User: Which surface does this nanobody cover on its target, a TetR/AcrR family transcriptional regulator from Actinomycetes?

Target sequence: MSLREQKKLETRQAISSVATRLFIRHGFDQVTIADVAEAARVAKMTVTNHFSRKEDLVFDIRNDFVDWPANLVRAAPEIPALVAVRDGCFAELDKAGPMLGFADVSFVRMVRQSERLTSALRDMHVDREIQLAAALYDRHPDRDLLARTAGAHLTSVLRLLLADVWQLTWQDVKRDELVKQIRDSAAVAFGQLEPALGDF

Starting nanobody: QLQLVETGGGLVKPGGSLRLSCVVSGFTLSPYWMAWVRQAPGKELEWVSDIIVSSGDTYYADSVKGRFTISTDNAKNTLYLQMSSLKPEDTAVYYCARLEYIGFQPVLYWGQGTQVTVSS

Folding the sequences together gives this model.
Amino acid sequence: MSLREQKKLETRQAISSVATRLFIRHGFDQVTIADVAEAARVAKMTVTNHFSRKEDLVFDIRNDFVDWPANLVRAAPEIPALVAVRDGCFAELDKAGPMLGFADVSFVRMVRQSERLTSALRDMHVDREIQLAAALYDRHPDRDLLARTAGAHLTSVLRLLLADVWQLTWQDVKRDELVKQIRDSAAVAFGQLEPALGDF
Amino acid sequence: QLQLVETGGGLVKPGGSLRLSCVVSGFTLSPYWMAWVRQAPGKELEWVSDIIVSSGDTYYADSVKGRFTISTDNAKNTLYLQMSSLKPEDTAVYYCARLEYIGFQPVLYWGQGTQVTVSS
Repeated sequence: MSLREQKKLETRQAISSVATRLFIRHGFDQVTIADVAEAARVAKMTVTNHFSRKEDLVFDIRNDFVDWPANLVRAAPEIPALVAVRDGCFAELDKAGPMLGFADVSFVRMVRQSERLTSALRDMHVDREIQLAAALYDRHPDRDLLARTAGAHLTSVLRLLLADVWQLTWQDVKRDELVKQIRDSAAVAFGQLEPALGDF
Repeated sequence: QLQLVETGGGLVKPGGSLRLSCVVSGFTLSPYWMAWVRQAPGKELEWVSDIIVSSGDTYYADSVKGRFTISTDNAKNTLYLQMSSLKPEDTAVYYCARLEYIGFQPVLYWGQGTQVTVSS
């Protein structure tokens, strides 16, 4: 990564972080792009150059999040897709990482209070399914329907696990117990899919 | 290289005052979200106070409201915590931290801390 690209990434992340703090404190719908620009000490155009939509200020990891399951499958072409996704899921659980939606309660509250943010998150799950189905199609280009249904099954598990992470966070369940419950749920859910997906 | 260095701790009697300082290097304080956190012996980390440096927006935990004041001197790249009416339960290691959200969670970059002991 060049120095110019590194500085651009740092500026983008600083703007997103300041924006998220303002949204948590004052509500997503109550904070304008101009408010974000003032707090971050940048021009309004600098904010709009980095973020096409206001929701992107909150979901700064959208592209990584959307591509994550597809990347797990592409990185491990010699093992079944279910195994690649399951192993990635357990590794993410071990670090309580963002790809399974680990968040603090203030972030969860901010998103739940905004229809625009809940709609954006829903779109991210749909985009995740599309990217994973494409990766599975690349494995077996003669089996398009099977690639699409496998992608739907696997991302449905990931979506439900994220929903459970957020619900347990909302209920103030301690992190260690939350991780244990999600690990148990993941084991059951992937186990249910194993007969259907086989070696795909 | 990001570095945060806390100073100003020490031993003080109940009712006394201290001012903690945090000199930062590797970044400027503005526009960052900066915080003081503390950890008492055998206890979990406790959020004490924070500030959005560029806007001056502050927050205080209920346990310290009215007794502690967070502030900055941007020319010196320094964050302060003015503590007054100190109580034995304020005894802790105090850390200066820069906070940012990465994904859905806050991440702290913090220093080595400074010991505050409030004892008769």

Model: It covers a helical face near the target's N-terminus, along with neighboring loops. All structures and binding effects here are computed, and none of these binders has been made or measured. Numbering runs sequentially along each chain, without an antibody scheme.

User: I only have budget for variants predicted to improve binding. Does S54A qualify?

Model: It qualifies; predicted binding goes up. In the binder's CDR2, serine hydrogen-bonds to the backbone of target A39. Alanine gives that up, but keeps its own backbone bond to target R41 and now packs against that residue. Binder W33, I52 and D57 also gain contacts, suggesting a closer overall fit. S54A carries forward.

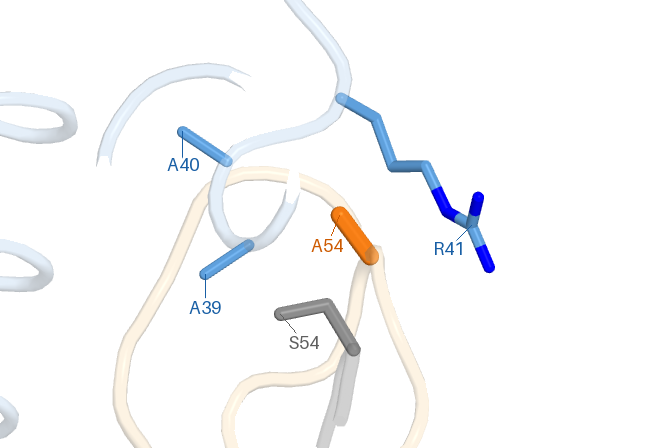
S54A beside target A39, A40 and R41, with the old side chain gray, the new one orange and target residues blue. Each close-up shows one of several predicted models, with close polar atoms joined by dashes; the discussion ignores those that don't recur across predictions.

User: Describe the predicted consequence of adding G103N and F104G.

Model: Decline, and a large one. In CDR3, F104 lies against target F59, F65, F107 and W166, while G103 skims the nearby surface. The variant has no reliably predicted placement. Losing the ring or crowding position 103 could each be responsible.

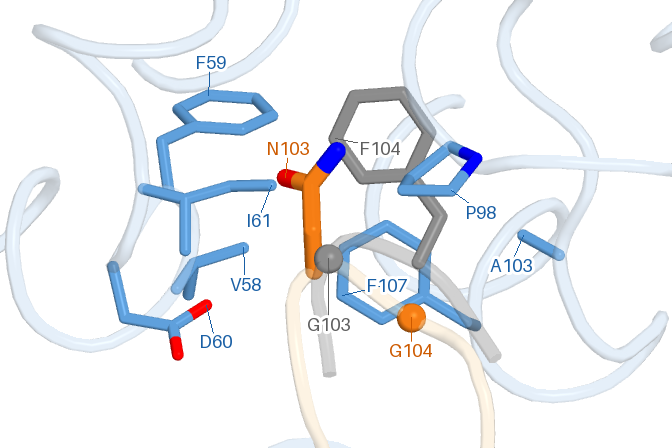
G103N and F104G with target F59, D60, I61 and F107.

User: Evaluate W33I: better binder, worse binder, or equivalent?

Model: A far better binder, as modelled. This CDR1 tryptophan touches target S17 and R21, and isoleucine adds V18. The smaller, branched side chain seems to fit the helix more closely. Binder G103 gains a backbone hydrogen bond to target D60, though binder D57 and Y101 lose polar contacts. The best design so far now carries S54A and W33I.

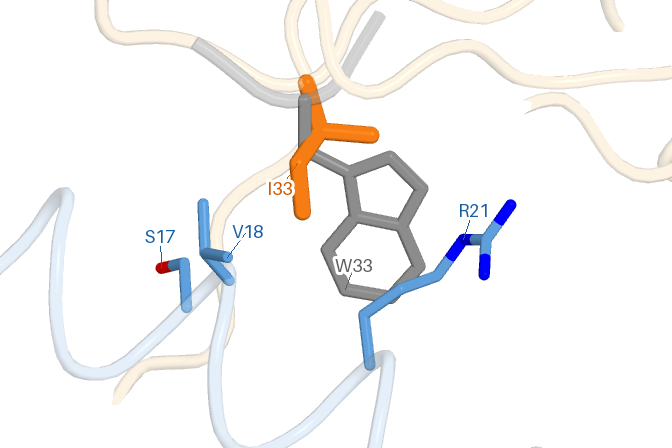
W33I with target S17, V18 and R21.

User: Is predicted binding lower or higher after I52Y with F104W?

Model: Lower. In CDR2, tyrosine keeps isoleucine's packing and adds hydrogen bonds to target R25 and the L22 backbone. Tryptophan at 104 extends its reach to target I61, L162 and W166. Those gains don't explain a decline, but the added bulk may unsettle other contacts: binder I33 leaves target S17, and binder G103 and Q105 each lose a hydrogen bond.

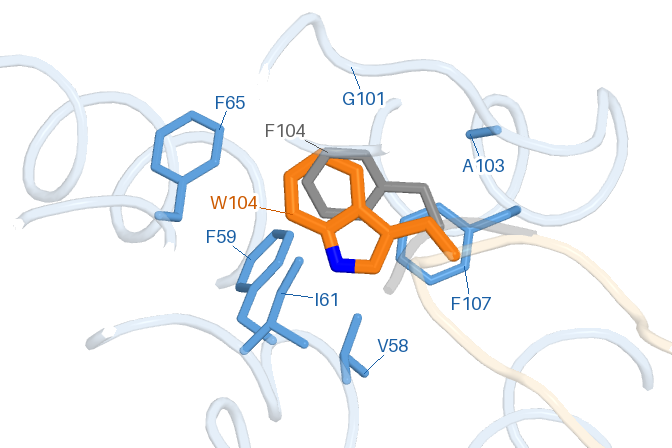
F104W with target F59, I61, F65 and F107.

User: Does S55H earn a place in my budget?

Model: It doesn't; predicted binding goes down. This CDR2 serine rests on target A39 and hydrogen-bonds to its backbone. Histidine touches target E38 and A39 without that bond, and binder A54 loses contact with target A40. The ring may be too large for this turn.

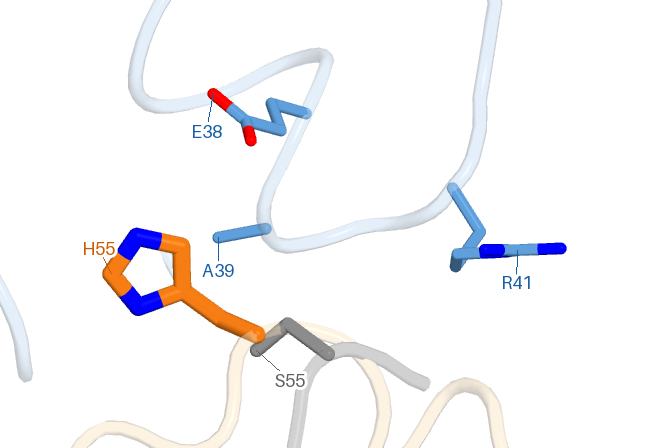
S55H with target E38, A39 and R41.

User: What is the predicted effect of L99T?

Model: None. The CDR3 leucine only grazes target S17, and threonine makes no lasting contact. Two packing contacts elsewhere disappear at little apparent cost, so this position looks peripheral. Leucine stays.

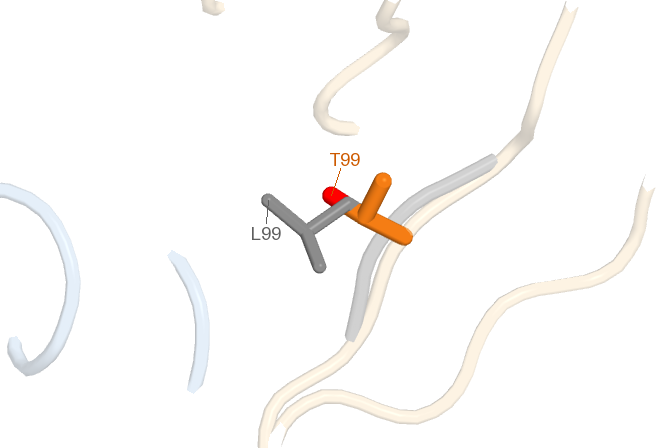
L99T, with no target residue close enough to be drawn.

User: Is S55D with Y59R better, worse, or equivalent?

Model: Equivalent, by prediction. Aspartate at 55 still touches target A39 but loses the hydrogen bond. Also in CDR2, Y59 lies against target R25; arginine there touches both R21 and R25, bringing its positive charge close to R21. Binder D57 gains a salt bridge to that same R21, so gains and losses may cancel. Neither mutation is kept.

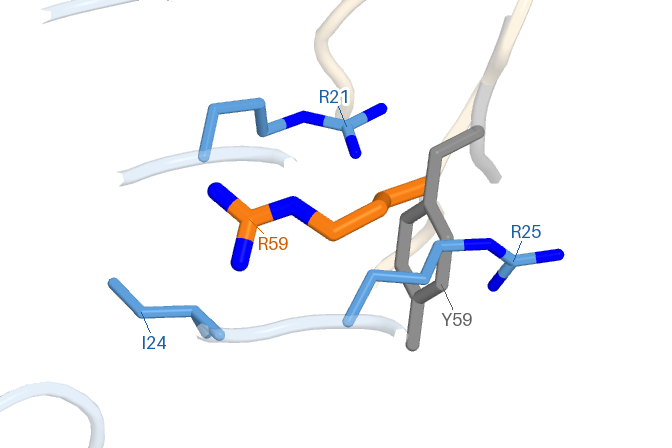
Y59R with target R21, I24 and R25.

User: Is binding expected to be lower or higher after G103V?

Model: Much lower. The glycine's backbone hydrogen-bonds to target D60. Valine trades that for packing against target I61 and P98, and binder Q105 loses its bond to target R175. Glycine probably allows a close approach or backbone shape that a branched residue cannot.

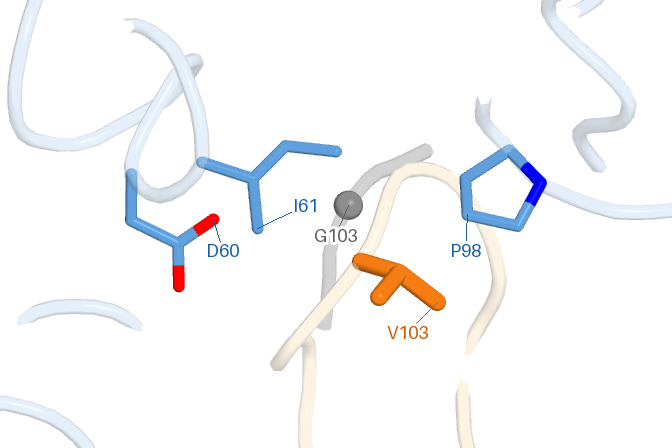
G103V with target D60, I61 and P98.

User: Does F104K qualify as an improvement?

Model: It doesn't; predicted binding falls sharply. Phenylalanine sits among target F59, F65 and F107. Lysine keeps only F107 of those three, while forming a salt bridge with target D60 and hydrogen bonds to S16 and T20. These polar contacts apparently cannot replace a ring buried in a hydrophobic pocket.

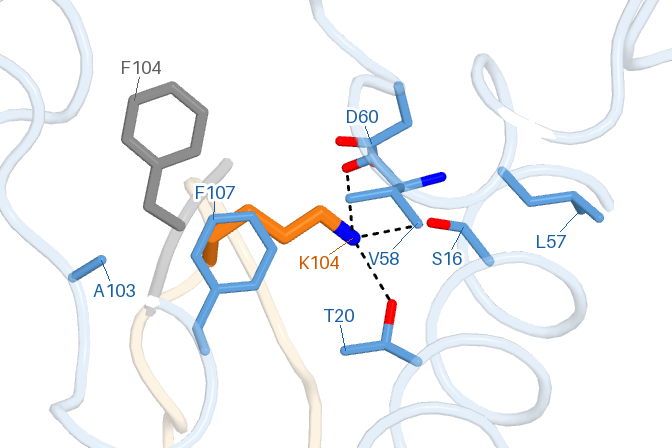
F104K with target S16, T20, V58, D60 and F107.

User: Give me a verdict on the computed effect of Q105N.

Model: Decline. This CDR3 glutamine hydrogen-bonds to target R175 and the backbones of A96 and F102. Asparagine keeps the F102 bond and finds the backbone of target D104, but loses A96 and R175. Being one carbon shorter, it probably cannot span the site.

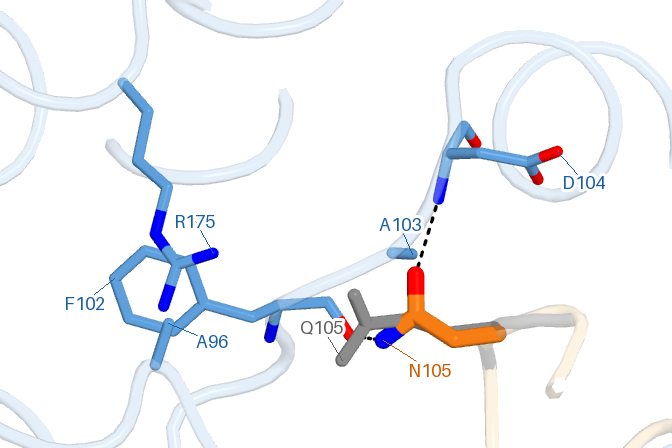
Q105N with target A96, F102, D104 and R175.

User: Evaluate I33V: better, worse, or equivalent?

Model: Worse, in the predictions. Isoleucine covers target S17, V18 and R21, whereas valine reaches only V18. Binder Y101 also loses contact with target R21. Branching alone seems insufficient without isoleucine's extra carbon.

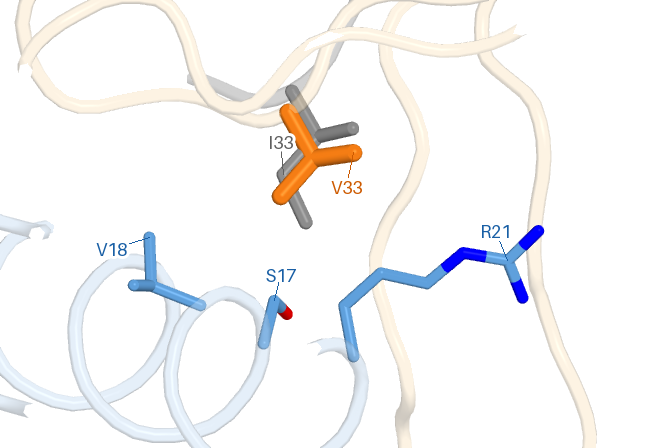
I33V with target S17, V18 and R21.

User: Is modelled binding lower or higher after D57I with Y101F?

Model: Higher. The CDR2 aspartate has only glancing contacts, while isoleucine packs against target A39. In CDR3, phenylalanine keeps tyrosine's contacts with target S17, T20, R21 and I24 and adds a backbone hydrogen bond to Q13. Shedding underused polar groups may make burial easier, though neither mutation can be credited alone. Both join S54A and W33I in the best design so far.

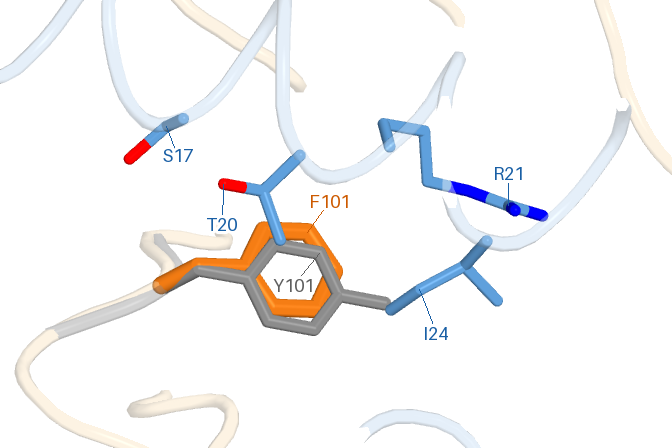
Y101F with target S17, T20, R21 and I24.

User: Does P106R qualify for my budget?

Model: It doesn't; predicted binding drops steeply. This CDR3 proline rests against target D104. Arginine might seem a natural partner for that aspartate, but the variant cannot be placed with confidence. Proline's rigidity may help hold the loop in shape.

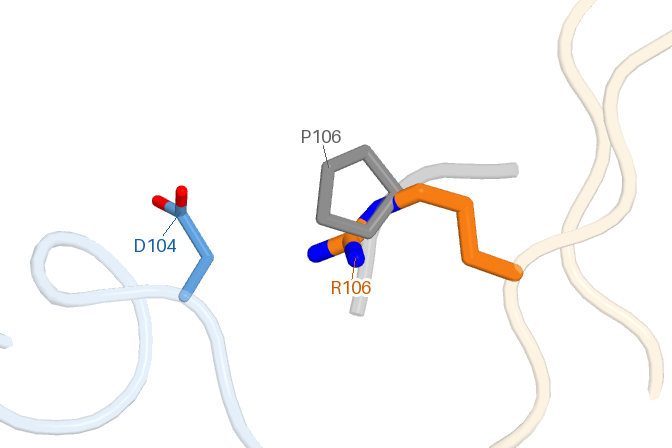
P106R beside target D104, with the variant laid onto the earlier design's pose.

User: What is the predicted consequence of Y59W with F101H?

Model: None. Tryptophan keeps tyrosine's contacts with target R21 and R25 and adds L22. Histidine at 101 holds target S17 and T20 but loses Q13, R21 and I24. One change may offset the other, and neither is carried forward.

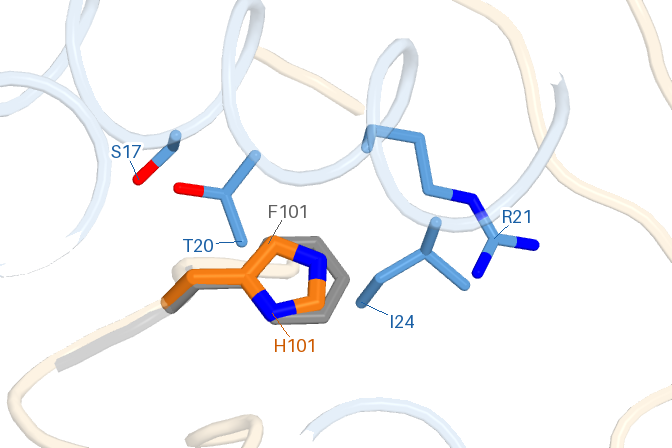
F101H with target S17, T20, R21 and I24.

User: Is I102V a better binder, a worse one, or equivalent?

Model: Equivalent, as computed. This CDR3 isoleucine merely brushes target Q13, D60 and I61, and valine brushes only D60. There seems to be little packing to lose. Isoleucine stays.

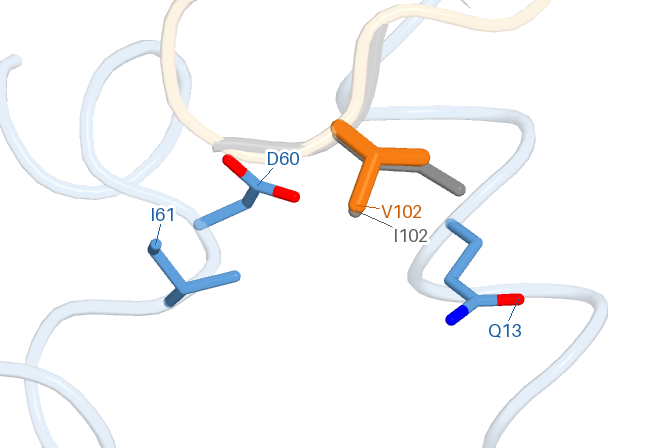
I102V with target Q13, D60 and I61.

User: Is predicted binding lower or higher after I33F?

Model: Much lower. Phenylalanine keeps target R21 but loses S17 and V18, and binder F104 and Q105 each lose a contact. Tryptophan also misses V18, which suggests that flat rings fit this part of the helix poorly.

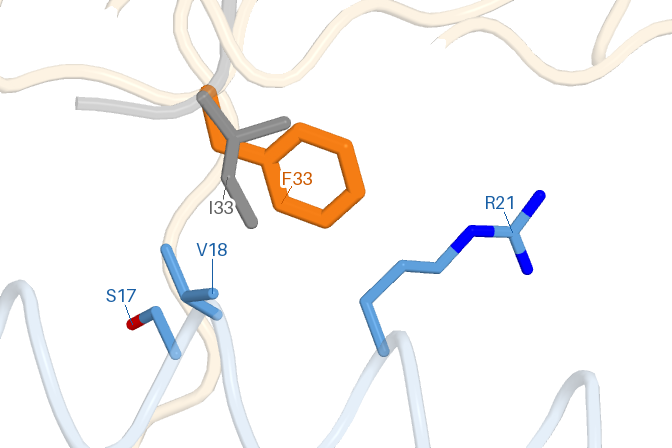
I33F with target S17, V18 and R21.

User: Does I52W with P106H merit the budget?

Model: It doesn't; predicted binding is far weaker. Binder I52 sits against target V18 and L22, and P106 against target D104, but neither replacement holds a stable contact. The nanobody shifts, with I33 losing target S17 and I57 losing target A39. Either larger side chain could be the cause.

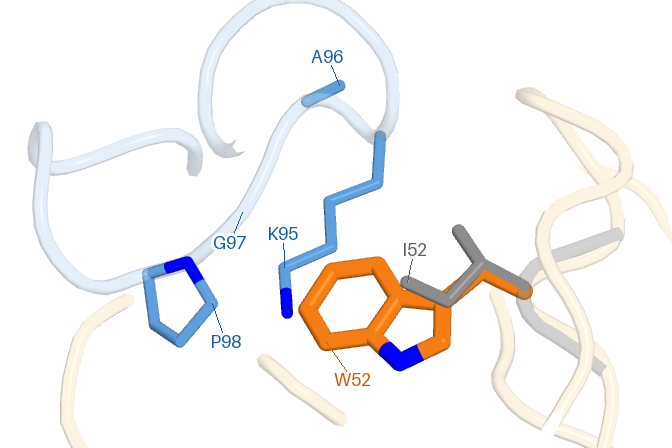
I52W with target K95, A96, G97 and P98, with the old binder laid onto the new pose.

User: Which design comes out best across these rounds?

Model: The one carrying W33I, S54A, D57I and Y101F. It is predicted to bind far better than the start, with a confidently modelled interface.

Final sequence: QLQLVETGGGLVKPGGSLRLSCVVSGFTLSPYIMAWVRQAPGKELEWVSDIIVASGITYYADSVKGRFTISTDNAKNTLYLQMSSLKPEDTAVYYCARLEFIGFQPVLYWGQGTQVTVSS

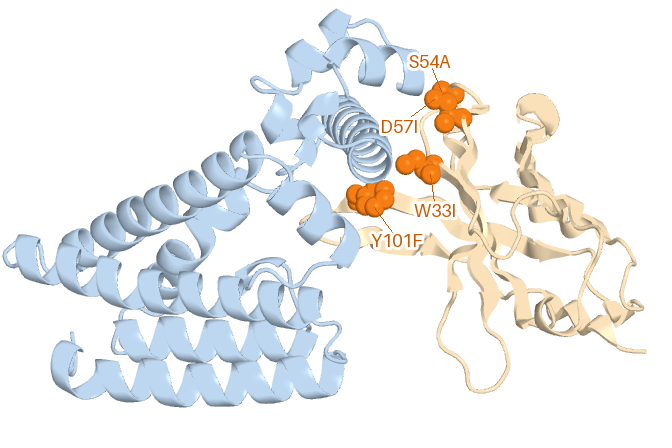
The whole final complex, with the target pale blue, the binder pale orange and side chains that differ from the start as orange spheres.

User: What does this target want from a binder?

Model: The predictions favor closely fitted hydrophobic side chains along the target helix from S17 to R25. Binder position 33 does best with isoleucine, ahead of shorter valine and well ahead of the aromatics tried. Binder I52 and F101 pack on the same helix, while D50 pairs with target R21. Near target A39 to R41, they favor small A54 and S55, with I57 supported only in combination with F101.

In CDR3, they favor glycine at 103 beside target D60, phenylalanine at 104 in the aromatic pocket, glutamine at 105 for its reach, and proline at 106. Positions 99 and 102 tolerate the smaller residues tried. The predictions argue against a branched side chain at 103, a positive charge at 104 or 106, and adding bulk simply to gain contacts.